Biochemist: The target is a restriction system protein Mrr-like N-terminal domain-containing protein from Bacillota: MKKMYFPSNGMLEEAVIKSLELLGGTATTKQINQKVIEVLELPDEVVQLEDESGLGTKLNYRLRWARTNLKSKGKIKNVSKGTWCLS

The starting nanobody, numbered sequentially, is: QLQLVESGGGLVQAGGSMRLSCAASGTISSADVGWHRQAPGKQRELVARIYKTVPSYDDSVKGRFTISRDNTKNTVYLQMNSLKVEDTAVYYCAAMLNLDEDYDDDDAYWGQGTQVTVSS

Predicted starting complex, target first:
Amino acid sequence: MKKMYFPSNGMLEEAVIKSLELLGGTATTKQINQKVIEVLELPDEVVQLEDESGLGTKLNYRLRWARTNLKSKGKIKNVSKGTWCLS
Amino acid sequence: QLQLVESGGGLVQAGGSMRLSCAASGTISSADVGWHRQAPGKQRELVARIYKTVPSYDDSVKGRFTISRDNTKNTVYLQMNSLKVEDTAVYYCAAMLNLDEDYDDDDAYWGQGTQVTVSS
Repeated sequence: MKKMYFPSNGMLEEAVIKSLELLGGTATTKQINQKVIEVLELPDEVVQLEDESGLGTKLNYRLRWARTNLKSKGKIKNVSKGTWCLS
Repeated sequence: QLQLVESGGGLVQAGGSMRLSCAASGTISSADVGWHRQAPGKQRELVARIYKTVPSYDDSVKGRFTISRDNTKNTVYLQMNSLKVEDTAVYYCAAMLNLDEDYDDDDAYWGQGTQVTVSS
């Protein structure tokens, strides 16, 4: 059975950090999420996967948790609601 | 401020069972509530979550773990069966109160964690 190409939590966290670096150290949630797609070279079929709850994409859901985990570790912080910077 | 308190962790032999509880200080009936775990030297990982009545599980725990909620007690449970040494971790409860496409973790609330240790 072919393994799904969805990124691991570790890959997503590393991609968020890399995305912020590439965006100059501060960026909005939307900018980060878009840059992560580029950094990880995600195919459209992965990007378009829906979350099982029907509230949005699986990628955006998983990226929210990736950002939350990074924040709890002190790696990133909010400058304001919806805007993130490297710590 | 919403507070989450985990309980039920401890030491258990492989093959055993354990139930974790996450008690919230306020209403979580509309929240996305999840159990995350962090093993030594590993990233914190989502294990199971429940939104309304819809659960979702990481593949590593499917068929062994069951998440459930009791909205009258503002409590979410994680029933863990057939435990493996690999399940050893600190288990954290987390709740998100707003789930739209732009997701903002300003509404995310975390417990302090409960240790689960599975011995061989």

Structures and binding effects here are model predictions, so experiments might show otherwise.

How does the first candidate fare, with binder mutations S56D, L99V, D100T and E101R?

Structural biologist: Originally, S56 hydrogen-bonds to target E52, and in CDR3, L99 rests against target L55, which D100 and E101 only graze. Predicted binding is greatly improved, making this the parent sequence. D56 and R101 form salt bridges with target R62 and E50, and T100 makes a backbone hydrogen bond with target R64. Charge pairing probably helps, though no mutation is isolated.

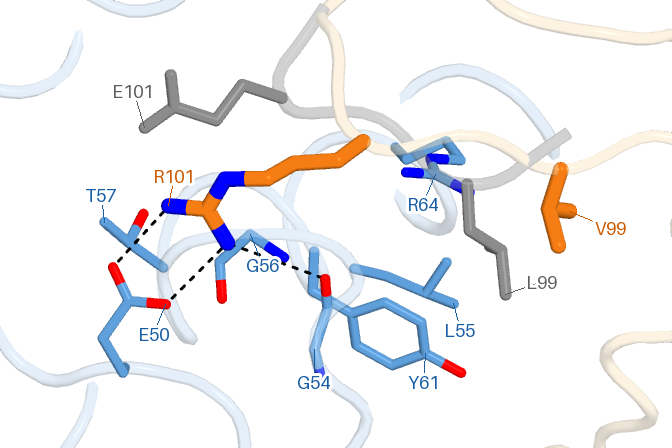
E101R and L99V near target E50, L55 and R64, with old side chains gray, new ones orange and target residues blue. Dashes in these pictures mark polar contacts in a single prediction; the description keeps to bonds found in a majority of the models.

Biochemist: What about R101I, replacing the arginine that pairs with target E50 and lies against L55 and G56?

Structural biologist: It comes out behind in the prediction. Isoleucine merely brushes target L55, suggesting that arginine's charge and reach matter. R101 stays.

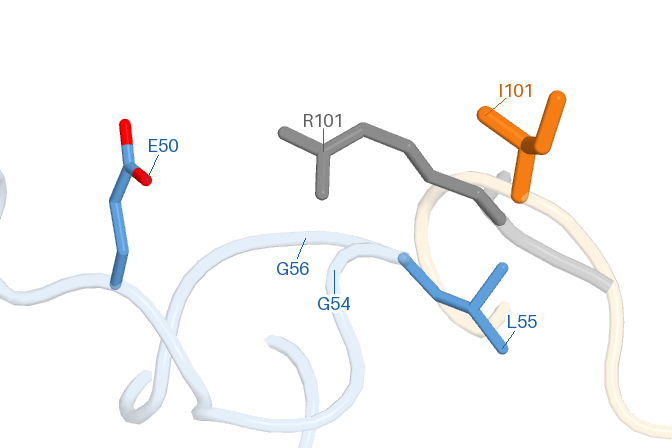
R101I beside target E50, L55 and G56.

Biochemist: And D105N, further along CDR3?

Structural biologist: D105 hydrogen-bonds to target T29 and W84 and pairs with R67. Predicted binding is essentially unchanged, so the parent sequence stands. Asparagine loses those contacts, but binder D104 picks up target T29, perhaps compensating.

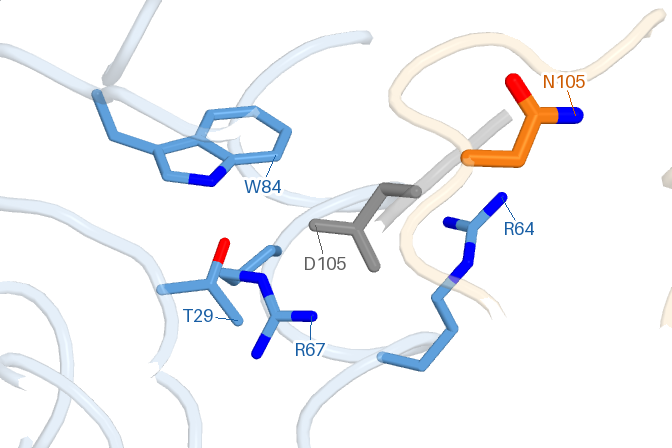
D105N with target T29, R67 and W84.

Biochemist: What does R49F do in CDR2?

Structural biologist: R49 forms a salt bridge with target D51 and leans on Y61. The candidate comes out ahead in the prediction and is carried forward. Phenylalanine nestles against target Y61, R62 and W65, an aromatic-rich patch that apparently suits a ring better than a charge.

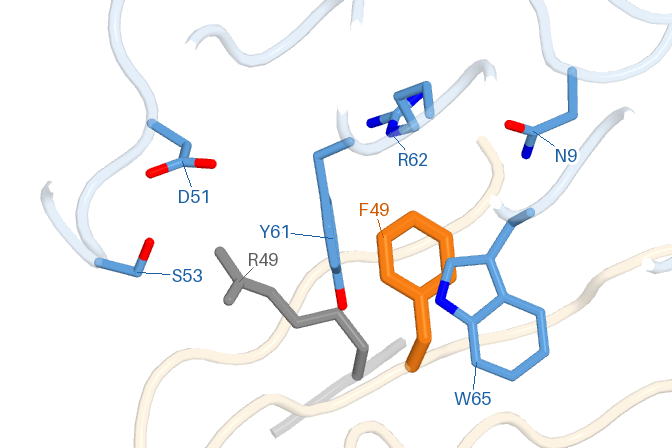
R49F among target D51, Y61, R62 and W65.

Biochemist: Suppose D32I, N98Q and V99D come together?

Structural biologist: D32, in CDR1, hydrogen-bonds to target Y61 and W65 and pairs with R64. That arginine also makes a backbone hydrogen bond with binder N98 and grazes V99. Predicted binding is sharply reduced, and all three are dropped. I32 keeps the packing without the polar bonds, Q98 loses its bond, and D99 has no stable partner. The missing polar bonds are a plausible cause.

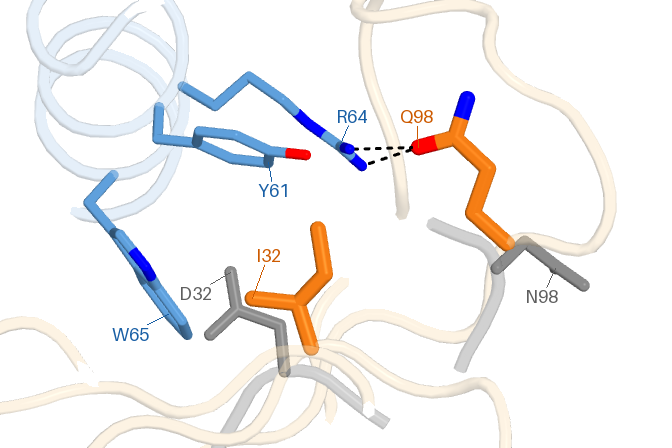
D32I and N98Q beside target Y61, R64 and W65.

Biochemist: How about D32S, D56P, R101Q and D106T?

Structural biologist: D32 has those same partners, D56 pairs with target R62, R101 bonds to the backbone of target G54, and D106 skims target R64. This falls far behind in the prediction and is discarded. The binder cannot be placed reliably, so there are no new contacts to interpret.

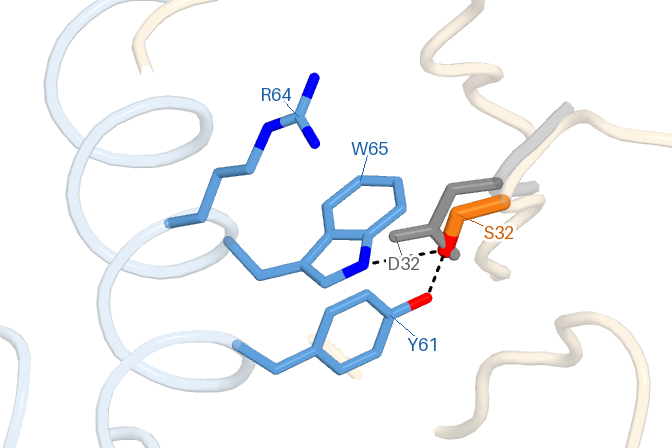
D32S with target Y61, R64 and W65.

Biochemist: What happens with G34N, Y57L, Y103H and A108V?

Structural biologist: Y103 hydrogen-bonds to target D51 and S53 and has broad packing that includes L55, Y61 and R64; the other three hardly reach the target. Predicted binding is greatly reduced, so none is kept. H103 only grazes target K81, and N34 meets target W65 while binder L46 and F49 lose it. A side chain replacing glycine may crowd that spot, but the cause is not isolated.

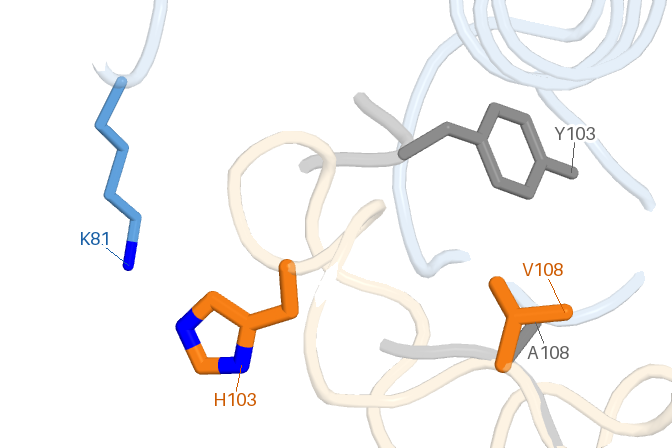
Y103H and A108V with target K81, the old binder laid onto the new pose.

Biochemist: And Y103D alone, replacing that same well-connected tyrosine?

Structural biologist: Predicted binding is improved, and D103 joins the parent sequence. It only brushes target R64 and R67, so the contacts do not explain the gain, although an acid might suit those positive neighbors.

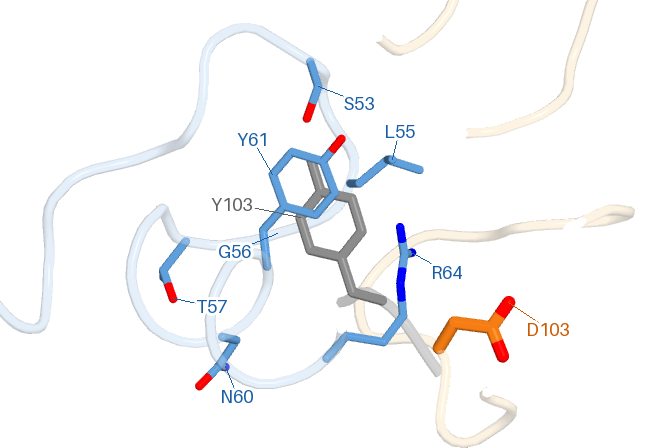
Y103D near target S53, L55, Y61 and R64.

Biochemist: What of D32N, G34Q, D106I and D107G?

Structural biologist: D32 holds target Y61, R64 and W65, G34 skims target W65, D106 rests on target W84, and D107 pairs with target K71. The candidate comes out far behind in the prediction and is set aside. No dependable binding arrangement emerges; removing three acids or enlarging position 34 could be responsible.

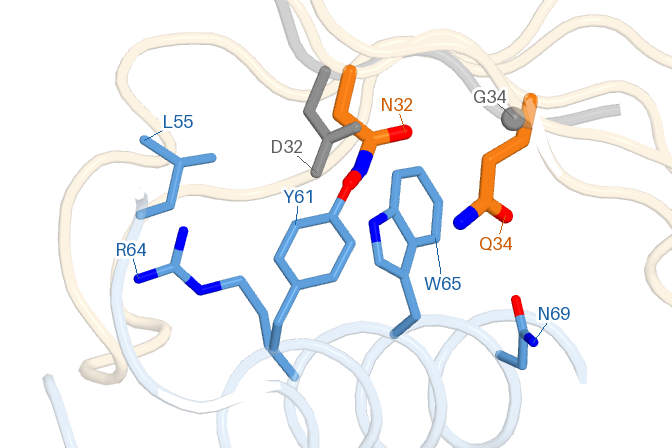
D32N and G34Q near target Y61, R64 and W65.

Biochemist: How do V54T, Y57K, M96L and D104P fare?

Structural biologist: V54 touches target E52 and S53, Y57 has a backbone hydrogen bond with target R62, M96 spans target R64, W65 and T68, and D104 meets target G82. Predicted binding is strongly reduced, leaving the parent sequence in place. T54 keeps its contacts and P104 finds target T29, but K57 loses the bond and L96 misses target T68. Either loss may contribute.

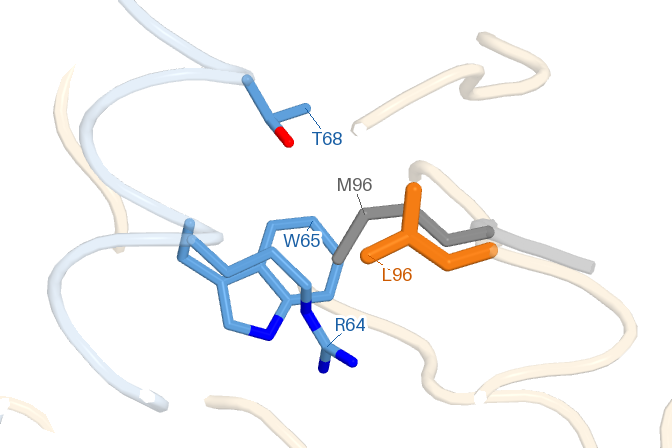
M96L against target R64, W65 and T68.

Biochemist: What if D107E lengthens the acid paired with target K71?

Structural biologist: It comes out about level in the prediction, and D107 stays. Glutamate makes no lasting contact, so that salt bridge seems dispensable.

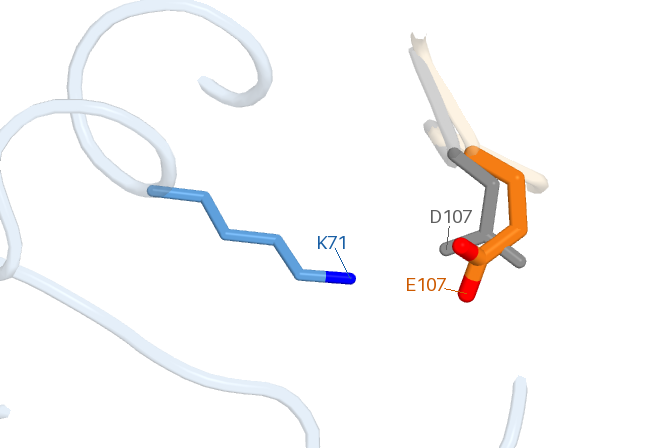
D107E with target K71.

Biochemist: And F49R, exchanging the ring against target Y61, R62 and W65 for the original arginine?

Structural biologist: Predicted binding is greatly reduced, so F49 remains. Arginine regains target D51 and hydrogen-bonds to Y61, but this apparently cannot replace the broader packing.

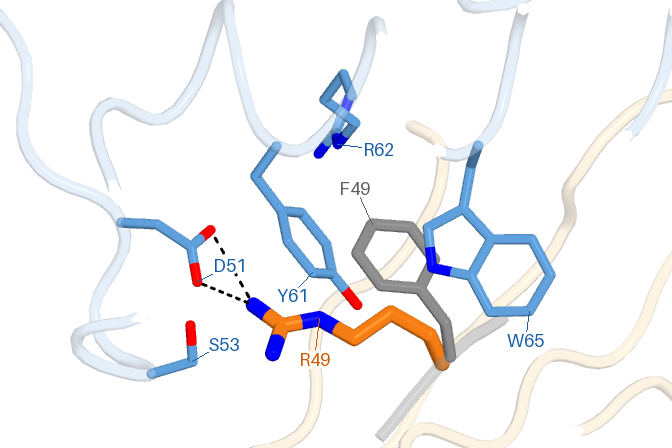
F49R among target D51, Y61, R62 and W65.

Biochemist: What does D56P do by itself?

Structural biologist: D56 pairs with target R62 while sitting near the like-charged D51. The candidate lands far behind in the prediction and is dropped. Proline finds no consistent partner, and binder F49 loses target W65. Removing the charge and constraining the CDR2 backbone may both hurt.

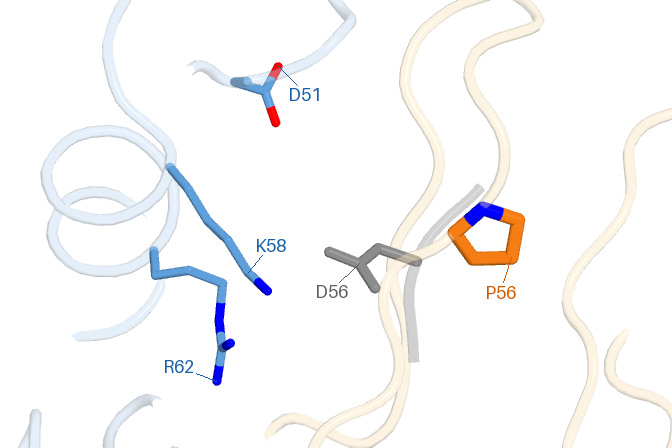
D56P near target D51, K58 and R62.

Biochemist: And T100P, where threonine lightly touches target L55 and R64?

Structural biologist: Predicted binding is sharply reduced, so T100 stays. Proline fits against target L55, Y61 and R64, but binder V99 loses target R64, and binder R101 loses target E50 and L55. It probably reshapes the loop at its neighbors' expense.

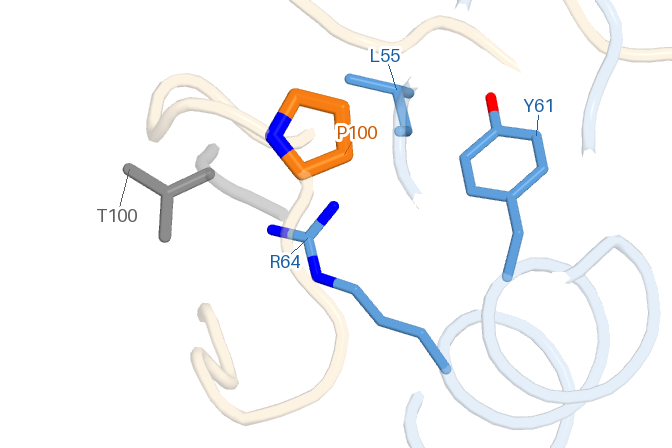
T100P beside target L55, Y61 and R64.

Biochemist: What about A108S, at an alanine just reaching target T68?

Structural biologist: Predicted binding is effectively unchanged, and alanine is retained. Serine is equally peripheral. Binder D107 loses its salt bridge with target K71, again at little apparent cost.

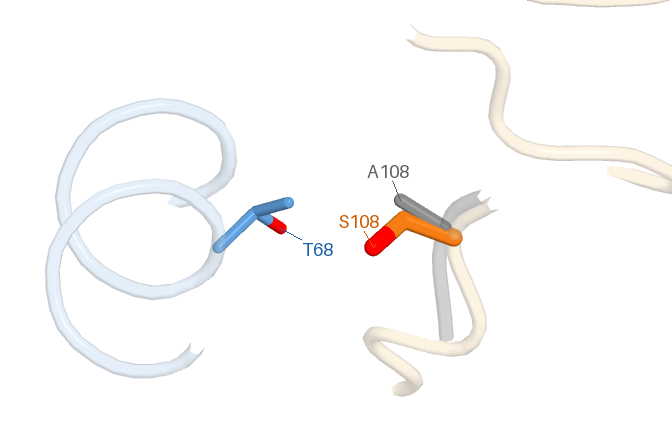
A108S beside target T68.

Biochemist: How does the candidate with F49W, D104E and D106Q do?

Structural biologist: F49 lies against target Y61, R62 and W65, while D104 and D106 touch target G82 and W84, respectively. It comes out ahead in the prediction and becomes the parent sequence. W49 keeps the ring's contacts and adds target N9, E104 meets target T29 and makes a backbone hydrogen bond with R67, and Q106 grazes target T68. Binder D103 now pairs with target R64, and D56 switches from target R62 to K58. The larger ring may fill the patch better, but cannot take sole credit.

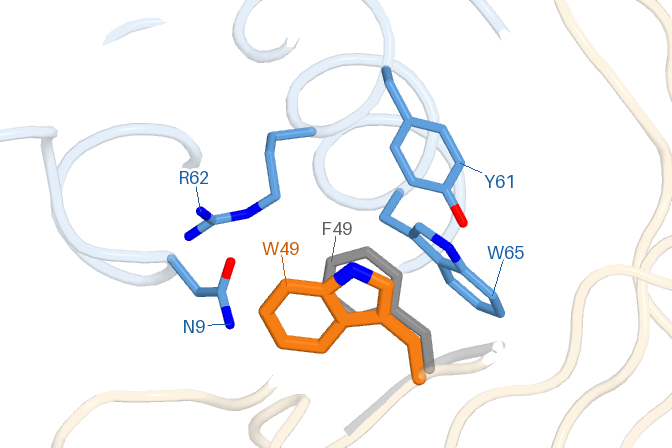
F49W among target N9, Y61, R62 and W65.

Biochemist: What follows from W49R, replacing the ring that covers that patch?

Structural biologist: It comes out far behind in the prediction, so W49 stays. Arginine again engages target D51 and Y61 but gives up the other packing, and binder D32 loses its salt bridge with target R64. This reinforces the apparent preference for an aromatic residue.

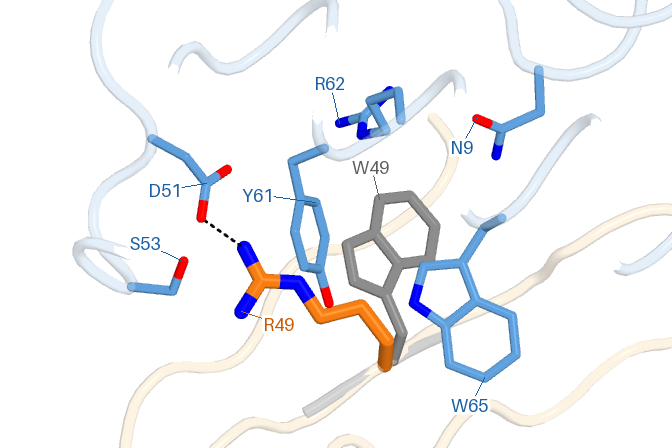
W49R with target N9, D51, Y61 and W65.

Biochemist: And A108G, trimming the alanine at the edge of target T68?

Structural biologist: Predicted binding is about the same, and the mutation is not adopted. Glycine still only skims that threonine, suggesting that small residues are interchangeable here.

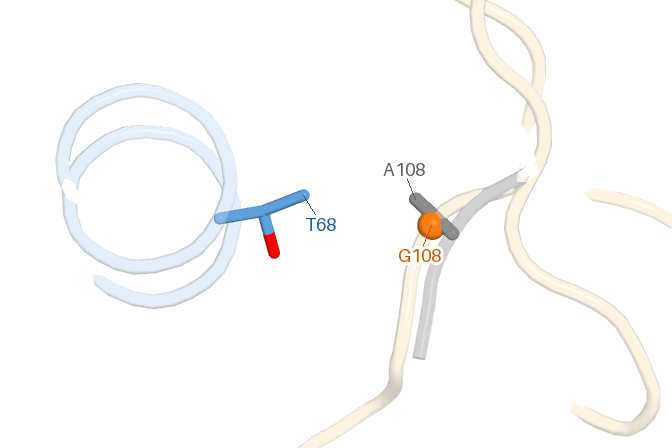
A108G beside target T68.

Biochemist: What about Y51F, where the CDR2 tyrosine rests on target S53 and L55?

Structural biologist: The two come out roughly even in the prediction, so Y51 stays. Phenylalanine keeps both contacts, implying that the hydroxyl adds little.

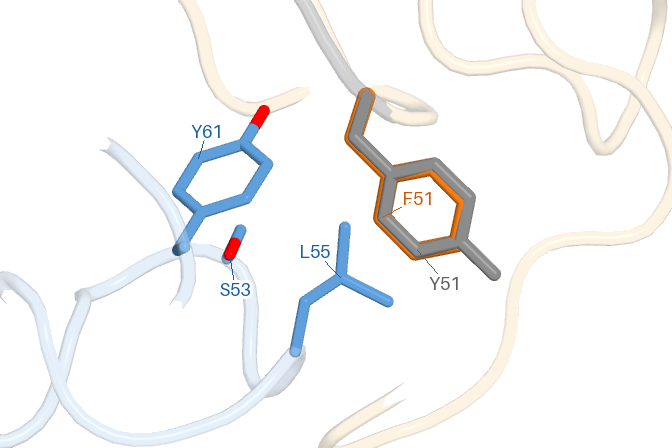
Y51F near target S53, L55 and Y61.

Biochemist: Which candidate is best overall?

Structural biologist: The one carrying R49W, S56D, L99V, D100T, E101R, Y103D, D104E and D106Q. It has a confidently modelled interface and comes out far ahead of the start in the prediction: QLQLVESGGGLVQAGGSMRLSCAASGTISSADVGWHRQAPGKQRELVAWIYKTVPDYDDSVKGRFTISRDNTKNTVYLQMNSLKVEDTAVYYCAAMLNVTRDDEDQDAYWGQGTQVTVSS

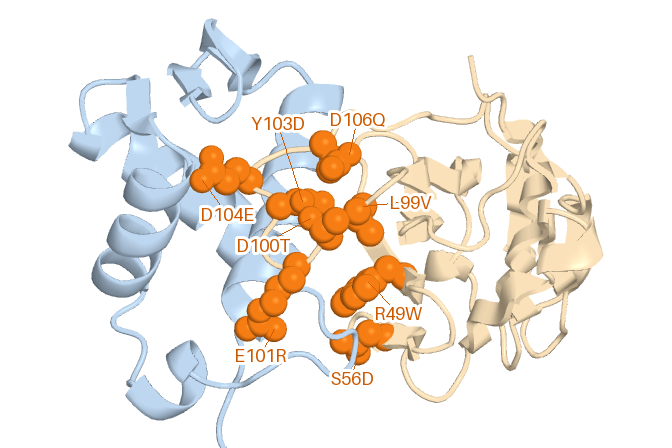
The final complex, with the target pale blue, the binder pale orange and side chains that differ from the start as orange spheres.

Biochemist: So what does this target want from a binder?

Structural biologist: Most clearly, the predictions favor an aromatic residue at binder position 49, against target Y61, R62 and W65. They also favor aspartate at 56 near target K58 and R62, arginine at 101 reaching target E50, and aspartate over tyrosine at 103 near target R64. Binder D32, G34 and M96 look worth preserving around target W65, though they change only alongside other mutations. Binder positions 51, 105, 107 and 108 tolerate conservative changes. The predictions argue against arginine at 49, isoleucine at 101 and proline at 56 or 100.